A tryptophan sits on a helix of the target, a PilN domain-containing protein from Kluyvera intermedia, at one end of a leucine-lined groove between that helix and a neighboring strand. The binder modelled against this groove is a helical minibinder of 63 residues. No binding measurements enter this account, and every structure and outcome is a prediction.

Target sequence: MSQQLAERVQQRNAQRLQSAQLRQRQAGRQKTQAWSSRLTQLAEKLPAPAWLTALSYRDGVLSLTGTLTQFSAFSILDEGFASVADFLSGQAEKIQRDSEGLWLFEYQLREDVGYETP

Starting binder sequence: MTIEEIKKIIEEGGEDLNEKLKEYFGSSENIYEQIIAFVESGLDVVEIAEEIIKFFKKMEEKQ

Backbone model:
Amino acid sequence: MSQQLAERVQQRNAQRLQSAQLRQRQAGRQKTQAWSSRLTQLAEKLPAPAWLTALSYRDGVLSLTGTLTQFSAFSILDEGFASVADFLSGQAEKIQRDSEGLWLFEYQLREDVGYETP
Amino acid sequence: MTIEEIKKIIEEGGEDLNEKLKEYFGSSENIYEQIIAFVESGLDVVEIAEEIIKFFKKMEEKQ
Repeated sequence: MSQQLAERVQQRNAQRLQSAQLRQRQAGRQKTQAWSSRLTQLAEKLPAPAWLTALSYRDGVLSLTGTLTQFSAFSILDEGFASVADFLSGQAEKIQRDSEGLWLFEYQLREDVGYETP
Repeated sequence: MTIEEIKKIIEEGGEDLNEKLKEYFGSSENIYEQIIAFVESGLDVVEIAEEIIKFFKKMEEKQ
């Protein structure tokens, strides 16, 4: 009698584990959807004289590398990227002119993670 | 996850996926390094690679 009860409990625990795994997979898809929205906004805010060549994300920081045909486009980029949701205001890490006359830049956006300190 | 593991997943995820990534970056290794950071955040390799391709396509169409 108690052996049958133990087997039913194990079956229910296995079902709970399967459901948790499915919810975890759904959360991963939702994270990807959120990144789709973030990338779409970044693309919309990027001015025409600017072109991105690389992007990376690590430790809550999104790094964007690209070129500008005109330096004046950087301020438009800076203001536009400041309006993207889920990030703190960004900062240019590097802006320099290459040998071909393009402006190379690296721009960092820190994800808003909501830390509180006493 | 290593660069080699990500490269294999992308190559097996579809011929055109890897070709599209190379089209925008010129070097496949730089692309895989960028994807590693997103995967460490819990994102799927193929899905985020497709989102990155869509991102660069939108920028190209704005030109």

The binder meets the site mainly through helices 3 and 4. In the starting model, helix 3 lies along the target strand from A54 to R58, while helix 4 follows the target helix from T32 to E44 and reaches across to target L52 and L55. Each round edits the baseline, the best design so far, and is compared with it. Edits are carried forward only when they improve on it.

Round 1 combines L43Q, in the loop between those binder helices, with F56N in helix 4, and predicted affinity is lower. In the baseline, binder L43 rests against target K31 and W35, and binder F56 against target L52 and L55. The variant cannot be placed reliably. Both edits exchange a hydrophobic side chain for an amide, which probably weakens packing, but their effects cannot be separated.

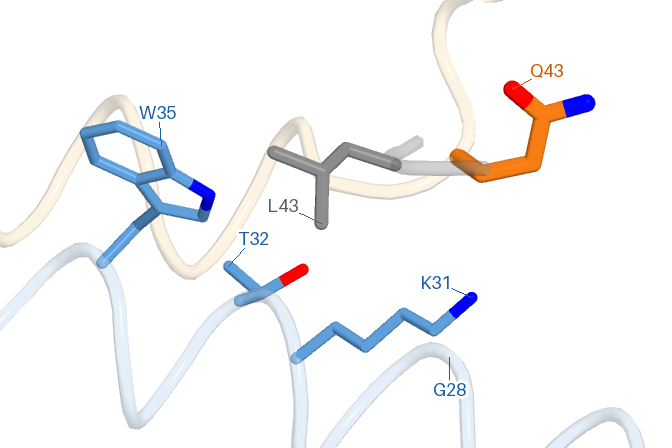
L43Q, overlaid on the baseline pose near target K31, T32 and W35, with the old side chain gray, the new one orange and target residues blue. In every panel, a dashed line is a polar contact in that particular model; the discussion ignores those that don't recur across predictions.

Round 2 makes F55A in helix 4, which the calculation disfavors. The binder phenylalanine spans the groove, touching L39, L42 and A43 on the target helix and L52 and L55 on the target strand. With alanine, no dependable binding arrangement emerges, plausibly because a methyl group leaves this hydrophobic pocket largely empty.

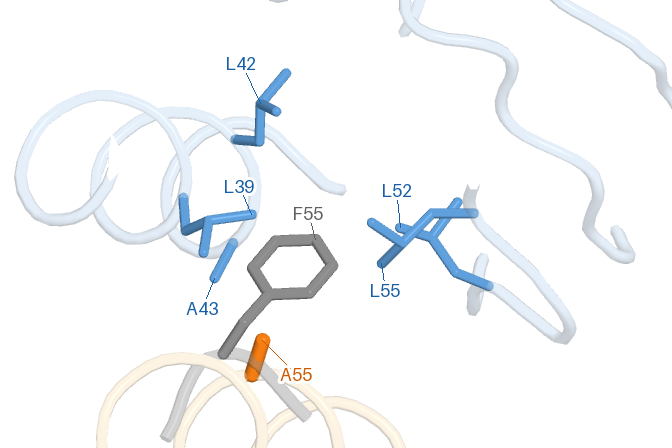
F55A among target L39, L42, A43, L52 and L55.

In round 3, the loop edit L43R lowers predicted affinity. Leucine lies against target K31 and W35, whereas the arginine variant has no well-defined position on the target. A positive charge may be unwelcome beside target K31, though the loss of a compact hydrophobic side chain would also fit the glutamine result.

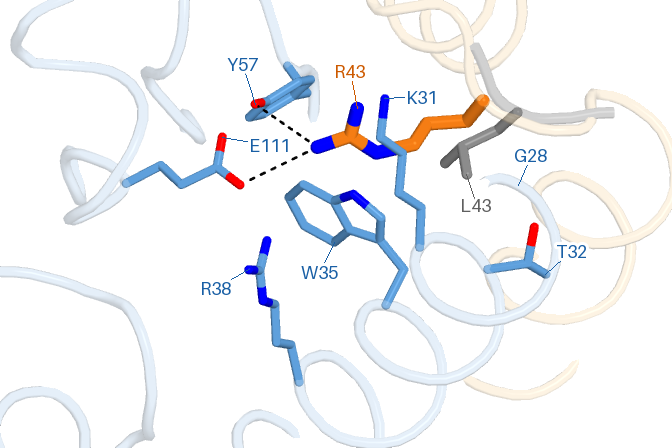
L43R with target K31, T32, W35 and Y57.

Round 4 introduces A37S in helix 3, and predicted affinity is far higher. Alanine only grazes target Y57 and R58, while serine hydrogen-bonds to the backbone of Y57. Binder S41 gains a bond to that backbone too, and binder F38 now reaches target L62. A small hydroxyl appears well suited to satisfying the strand's exposed backbone while letting the helix sit close. A37S enters the baseline.

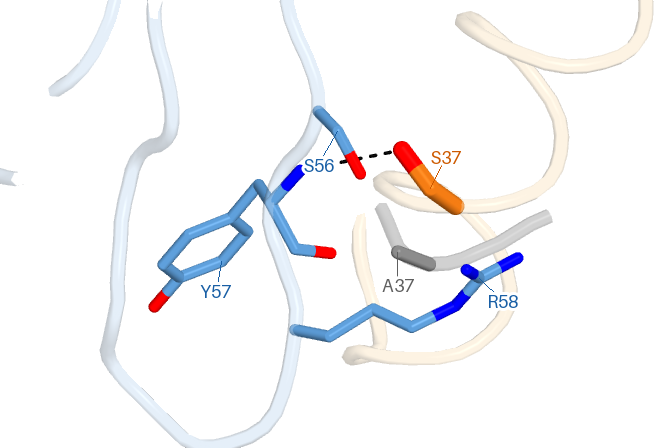
A37S beside target S56, Y57 and R58.

With K62R near the end of helix 4, round 5 leaves predicted affinity about the same. Lysine hydrogen-bonds to the backbone of target A43, E44 and L46, where the target helix ends. Arginine bonds to the backbone of target L46, P47 and A50 and leans on L46 and A48. Either cation seems able to find carbonyl partners here, and lysine stays.

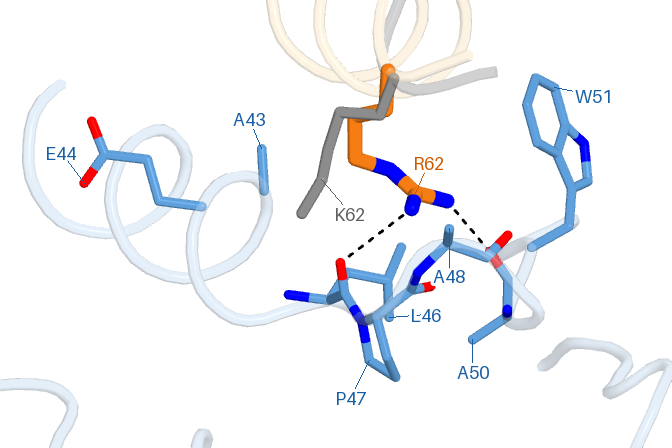
K62R near target A43, E44, L46, P47, A48 and A50.

The calculation has no clear preference about E51I, the helix 4 edit of round 6. Glutamate hydrogen-bonds to target S36, while isoleucine simply touches target T32 and S36. Elsewhere, the backbone of binder S41 gains a bond to target K31, and binder F55 loses contact with target L42. These gains and losses may roughly cancel.

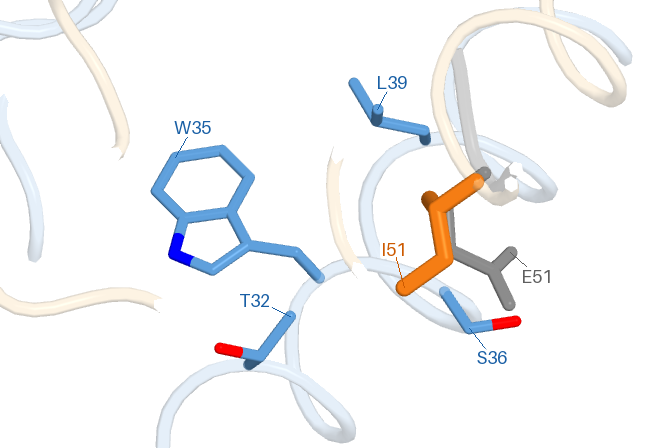
E51I alongside target T32, W35, S36 and L39.

Round 7 tests F38G in helix 3 and is strongly disfavored by the calculation. The baseline ring nestles among target W35, L55, S56, Y57 and L62, and without it the binder's placement becomes uncertain. Glycine removes the whole side chain from this aromatic and aliphatic patch, and its flexibility may also destabilize the helix.

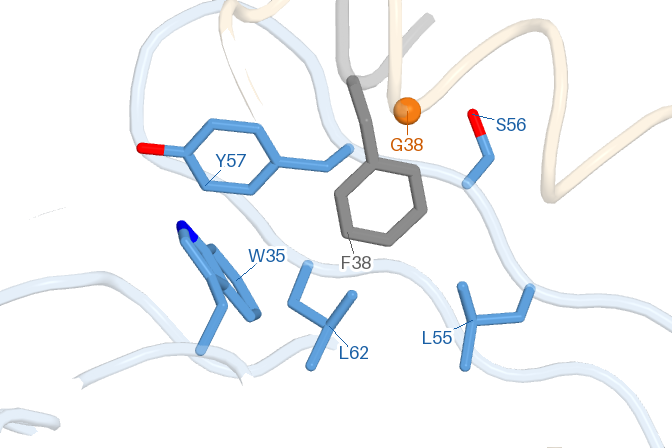
F38G amid target W35, L55, S56, Y57 and L62.

In round 8, K58Y in helix 4 makes little difference to predicted affinity. Lysine hydrogen-bonds to target T40 and touches A43. Tyrosine gives up the bond and lies against target A43 and E44, while binder M59 also picks up A43. The added packing may only compensate for the lost polar contact.

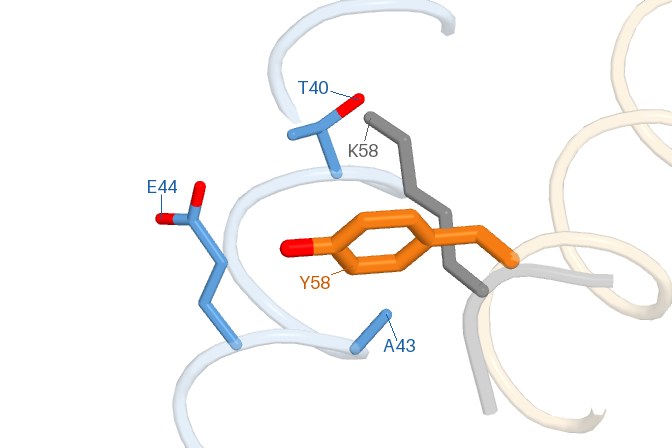
K58Y facing target T40, A43 and E44.

Round 9 makes E40Q in helix 3, with predicted affinity essentially unchanged. The glutamate forms a salt bridge with target R58 in the starting model but hardly reaches it in the current baseline, so there is probably little to lose. Glutamine finds no lasting partner. Binder S41 also loses its bond to the target Y57 backbone, at no evident cost.

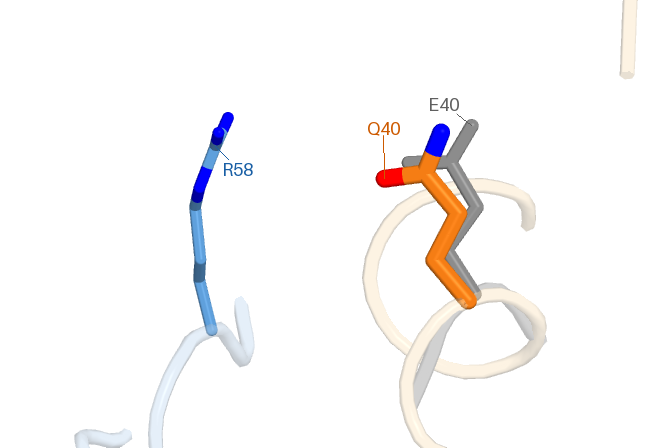
E40Q near target R58.

Round 10 pairs Q34A in helix 3 with E51Q in helix 4, and the calculation neither favors nor disfavors the pair. Alanine still touches target L55 but loses glutamine's bond to that residue's backbone and its contact with target A54. Binder Q51 stays against target S36 and bonds to the backbone of T32 and S36, while binder M59 leaves target W51. One edit could be offsetting the other, and neither is kept.

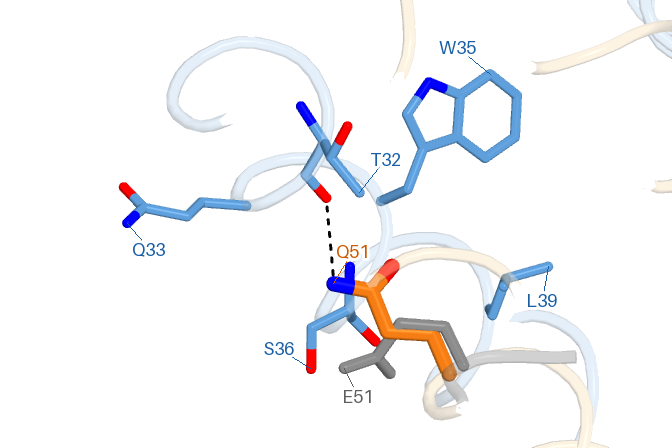
E51Q alongside target T32, Q33, W35 and S36.

F55I, in round 11, gives lower predicted affinity. Isoleucine retains target L39 and A43 but misses L42, L52 and L55, and binder I48 loses target T32. New links from the binder S41 backbone to target K31 and from binder K58 to target E44 do not make up the difference. Hydrophobicity alone seems insufficient when the side chain cannot reach across the groove.

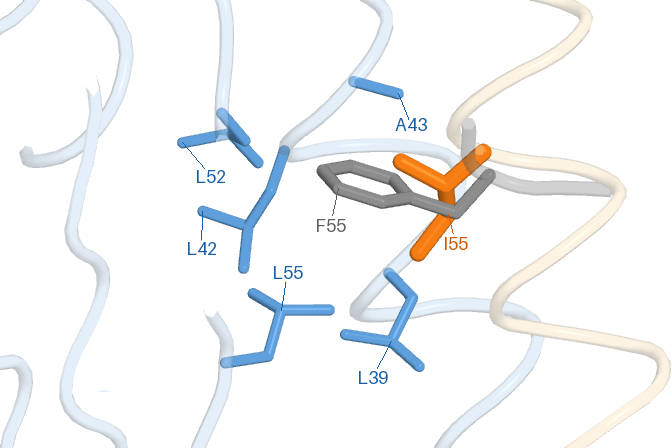
F55I among target L39, L42, A43, L52 and L55.

Round 12 places E60F in helix 4, and predicted affinity holds about level. Glutamate and phenylalanine both lie against target W51, and no other contact changes. Offering that tryptophan an aromatic neighbor brings no apparent benefit at this edge of the site.

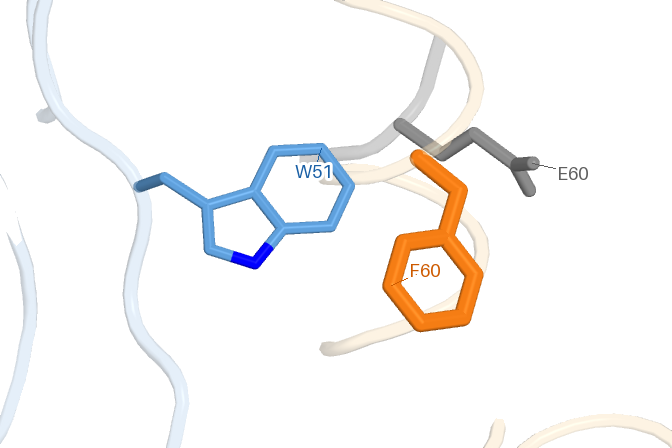
E60F next to target W51.

Round 13 tries F55W, which is disfavored by the calculation. Tryptophan keeps target L39, A43, L52 and L55 but loses L42, while the binder S41 backbone gains a bond to target K31. The same contact changes accompany E51I without penalty, so they do not explain the result alone. Together with alanine and isoleucine, the bulkier indole suggests a pocket matched to phenylalanine's size and shape.

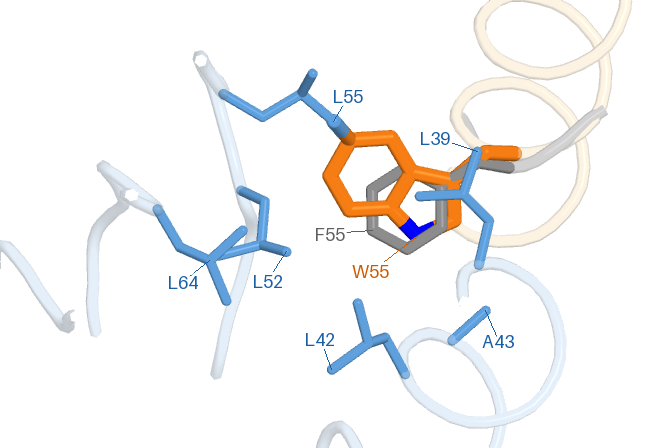
F55W among target L39, L42, A43, L52, L55 and L64.

M59L, the helix 4 edit of round 14, is favored by the calculation. Leucine preserves methionine's contacts with target L46, W51 and L52 and adds A43. Its branched side chain may fill this end of the groove more snugly, and it has less flexibility to give up on binding. The baseline now carries A37S and M59L.

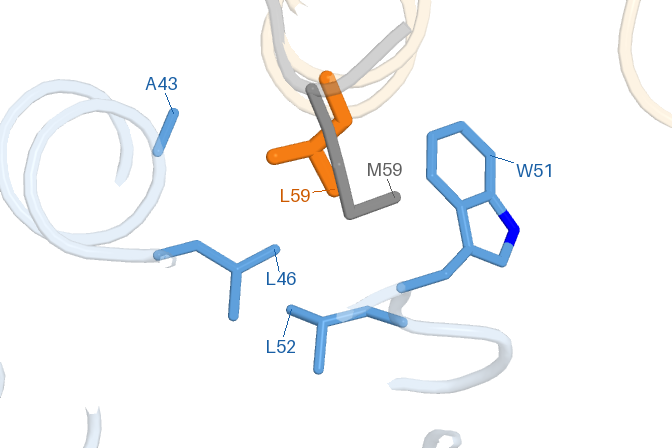
M59L surrounded by target A43, L46, W51 and L52.

Round 15 makes Q34A alone, and predicted affinity is lower. Alanine again touches target L55 but lacks the bond to its backbone and the contact with target A54, and binder L59 loses target W51. Glutamine's hold on the strand therefore looks useful. Its removal in round 10 may be masked by E51Q, although that baseline also differs at binder position 59.

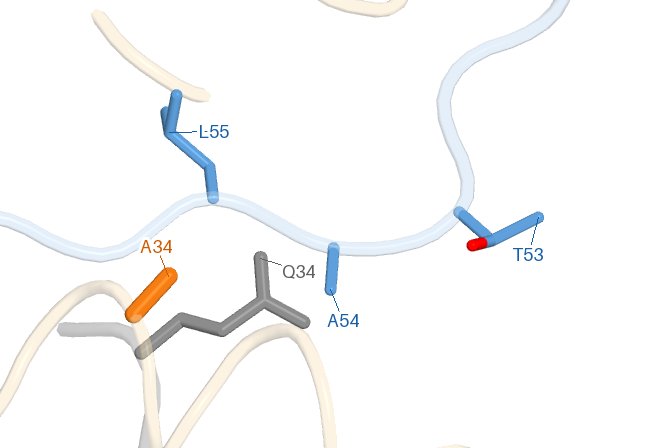
Q34A beside target T53, A54 and L55.

In round 16, F38V in helix 3 and I52K in helix 4 together give far lower predicted affinity. Binder F38 sits against target W35, L55, Y57 and L62, while binder I52 just brushes target L39. The variant yields no trustworthy model of the complex. Valine is probably too short to replace the ring, and lysine may bring charge into a hydrophobic region, but the share of each is unknown.

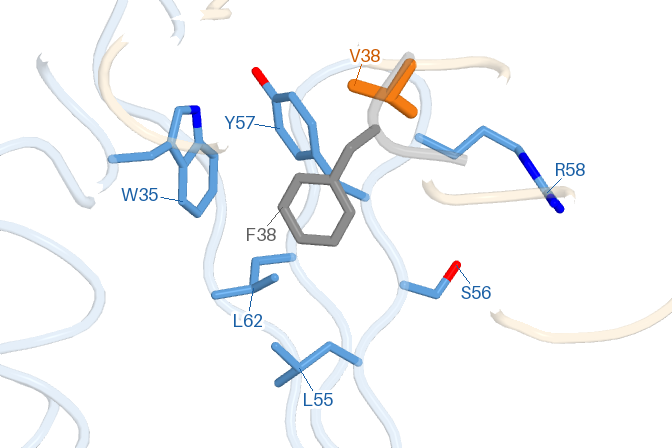
F38V, overlaid on the baseline pose, with target W35, L55, Y57 and L62.

Round 17 combines V46K and F56Y, both in helix 4, with no appreciable change in predicted affinity. Binder position 46 has no persistent target contact either way. Binder F56 packs against target L52, T53 and L55, whereas tyrosine only skims these and A54. Binder Q34 gains a bond to the target T53 backbone, but binder F38, D44 and I48 lose contacts with target L62, T32 and W35, respectively. The baseline stands.

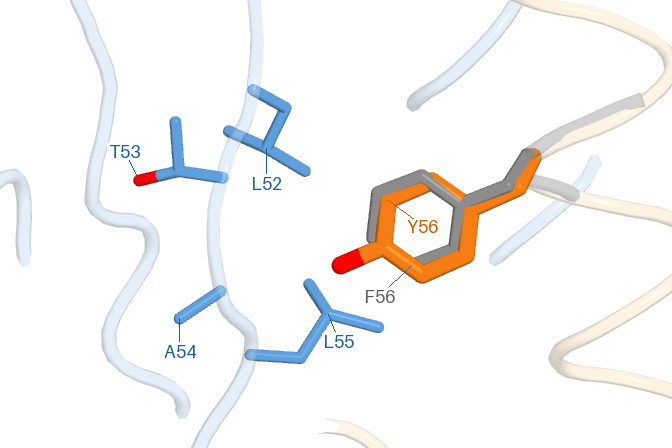
F56Y along target L52, T53, A54 and L55.

Round 18 reverses a helix 4 charge with E47K, and predicted affinity is much as before. Both side chains touch target T32. Lysine adds target Q33, while binder L59 loses target W51. Neither residue forms a salt bridge in this comparison, which may be why the sign of the charge matters little.

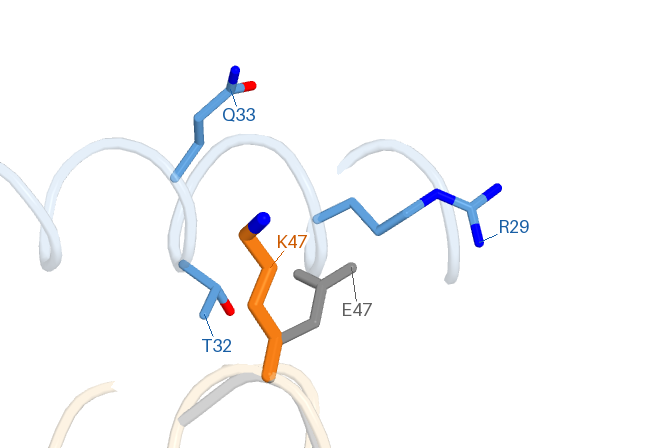
E47K near target R29, T32 and Q33.

Round 19 combines G14D, in a binder loop, with F56Y, and predicted affinity is higher. Neither glycine nor aspartate makes sustained contact with the target. Tyrosine again lies lightly along target L52 to L55, binder Q34 gains its bond to the target T53 backbone, and binder L59 loses target W51. The losses elsewhere in round 17 do not recur, but the contacts do not clearly explain the gain, and neither edit can be credited alone. Both are carried forward.

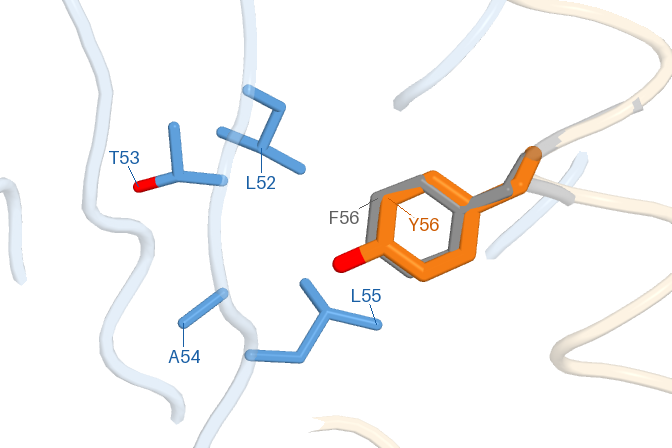
F56Y with target L52, T53, A54 and L55.

The best design overall carries G14D, A37S, F56Y and M59L. Its predicted affinity is far higher than that of the start, and its interface is modelled with confidence.

Final binder sequence: MTIEEIKKIIEEGDEDLNEKLKEYFGSSENIYEQIISFVESGLDVVEIAEEIIKFYKKLEEKQ

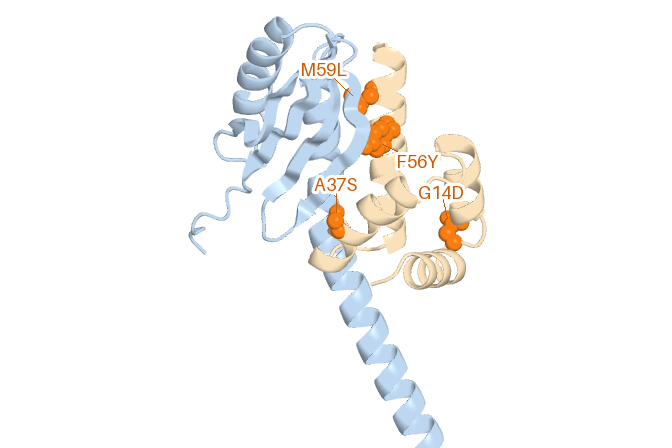
The final complex, with the target pale blue, the binder pale orange and the side chains that differ from the start as orange spheres.

Against this target, the predictions favor a binder that fills the groove with well-fitted hydrophobic side chains. Phenylalanine at binder position 38 covers target W35, L55, Y57 and L62. Phenylalanine at position 55 bridges the target's helix and strand, and is preferred to alanine, isoleucine and tryptophan. Leucine suits binder position 43, beside target W35, and position 59, against target A43, L46 and L52.

Around that core, the predictions favor polar groups that reach the target's backbone. The clearest case is serine at binder position 37, bonding to target Y57, followed by glutamine at position 34, bonding to target T53 and L55. Lysine and arginine serve about equally at position 62. Binder positions 40, 47, 51, 58 and 60 tolerate the substitutions tried, while binder D14 and Y56 are supported only as a pair. The changes to avoid are stripping the ring from binder position 38, shrinking or enlarging it at 55, putting arginine in place of the leucine at 43, and trimming away the side chains that hydrogen-bond to the strand from 34 and 37.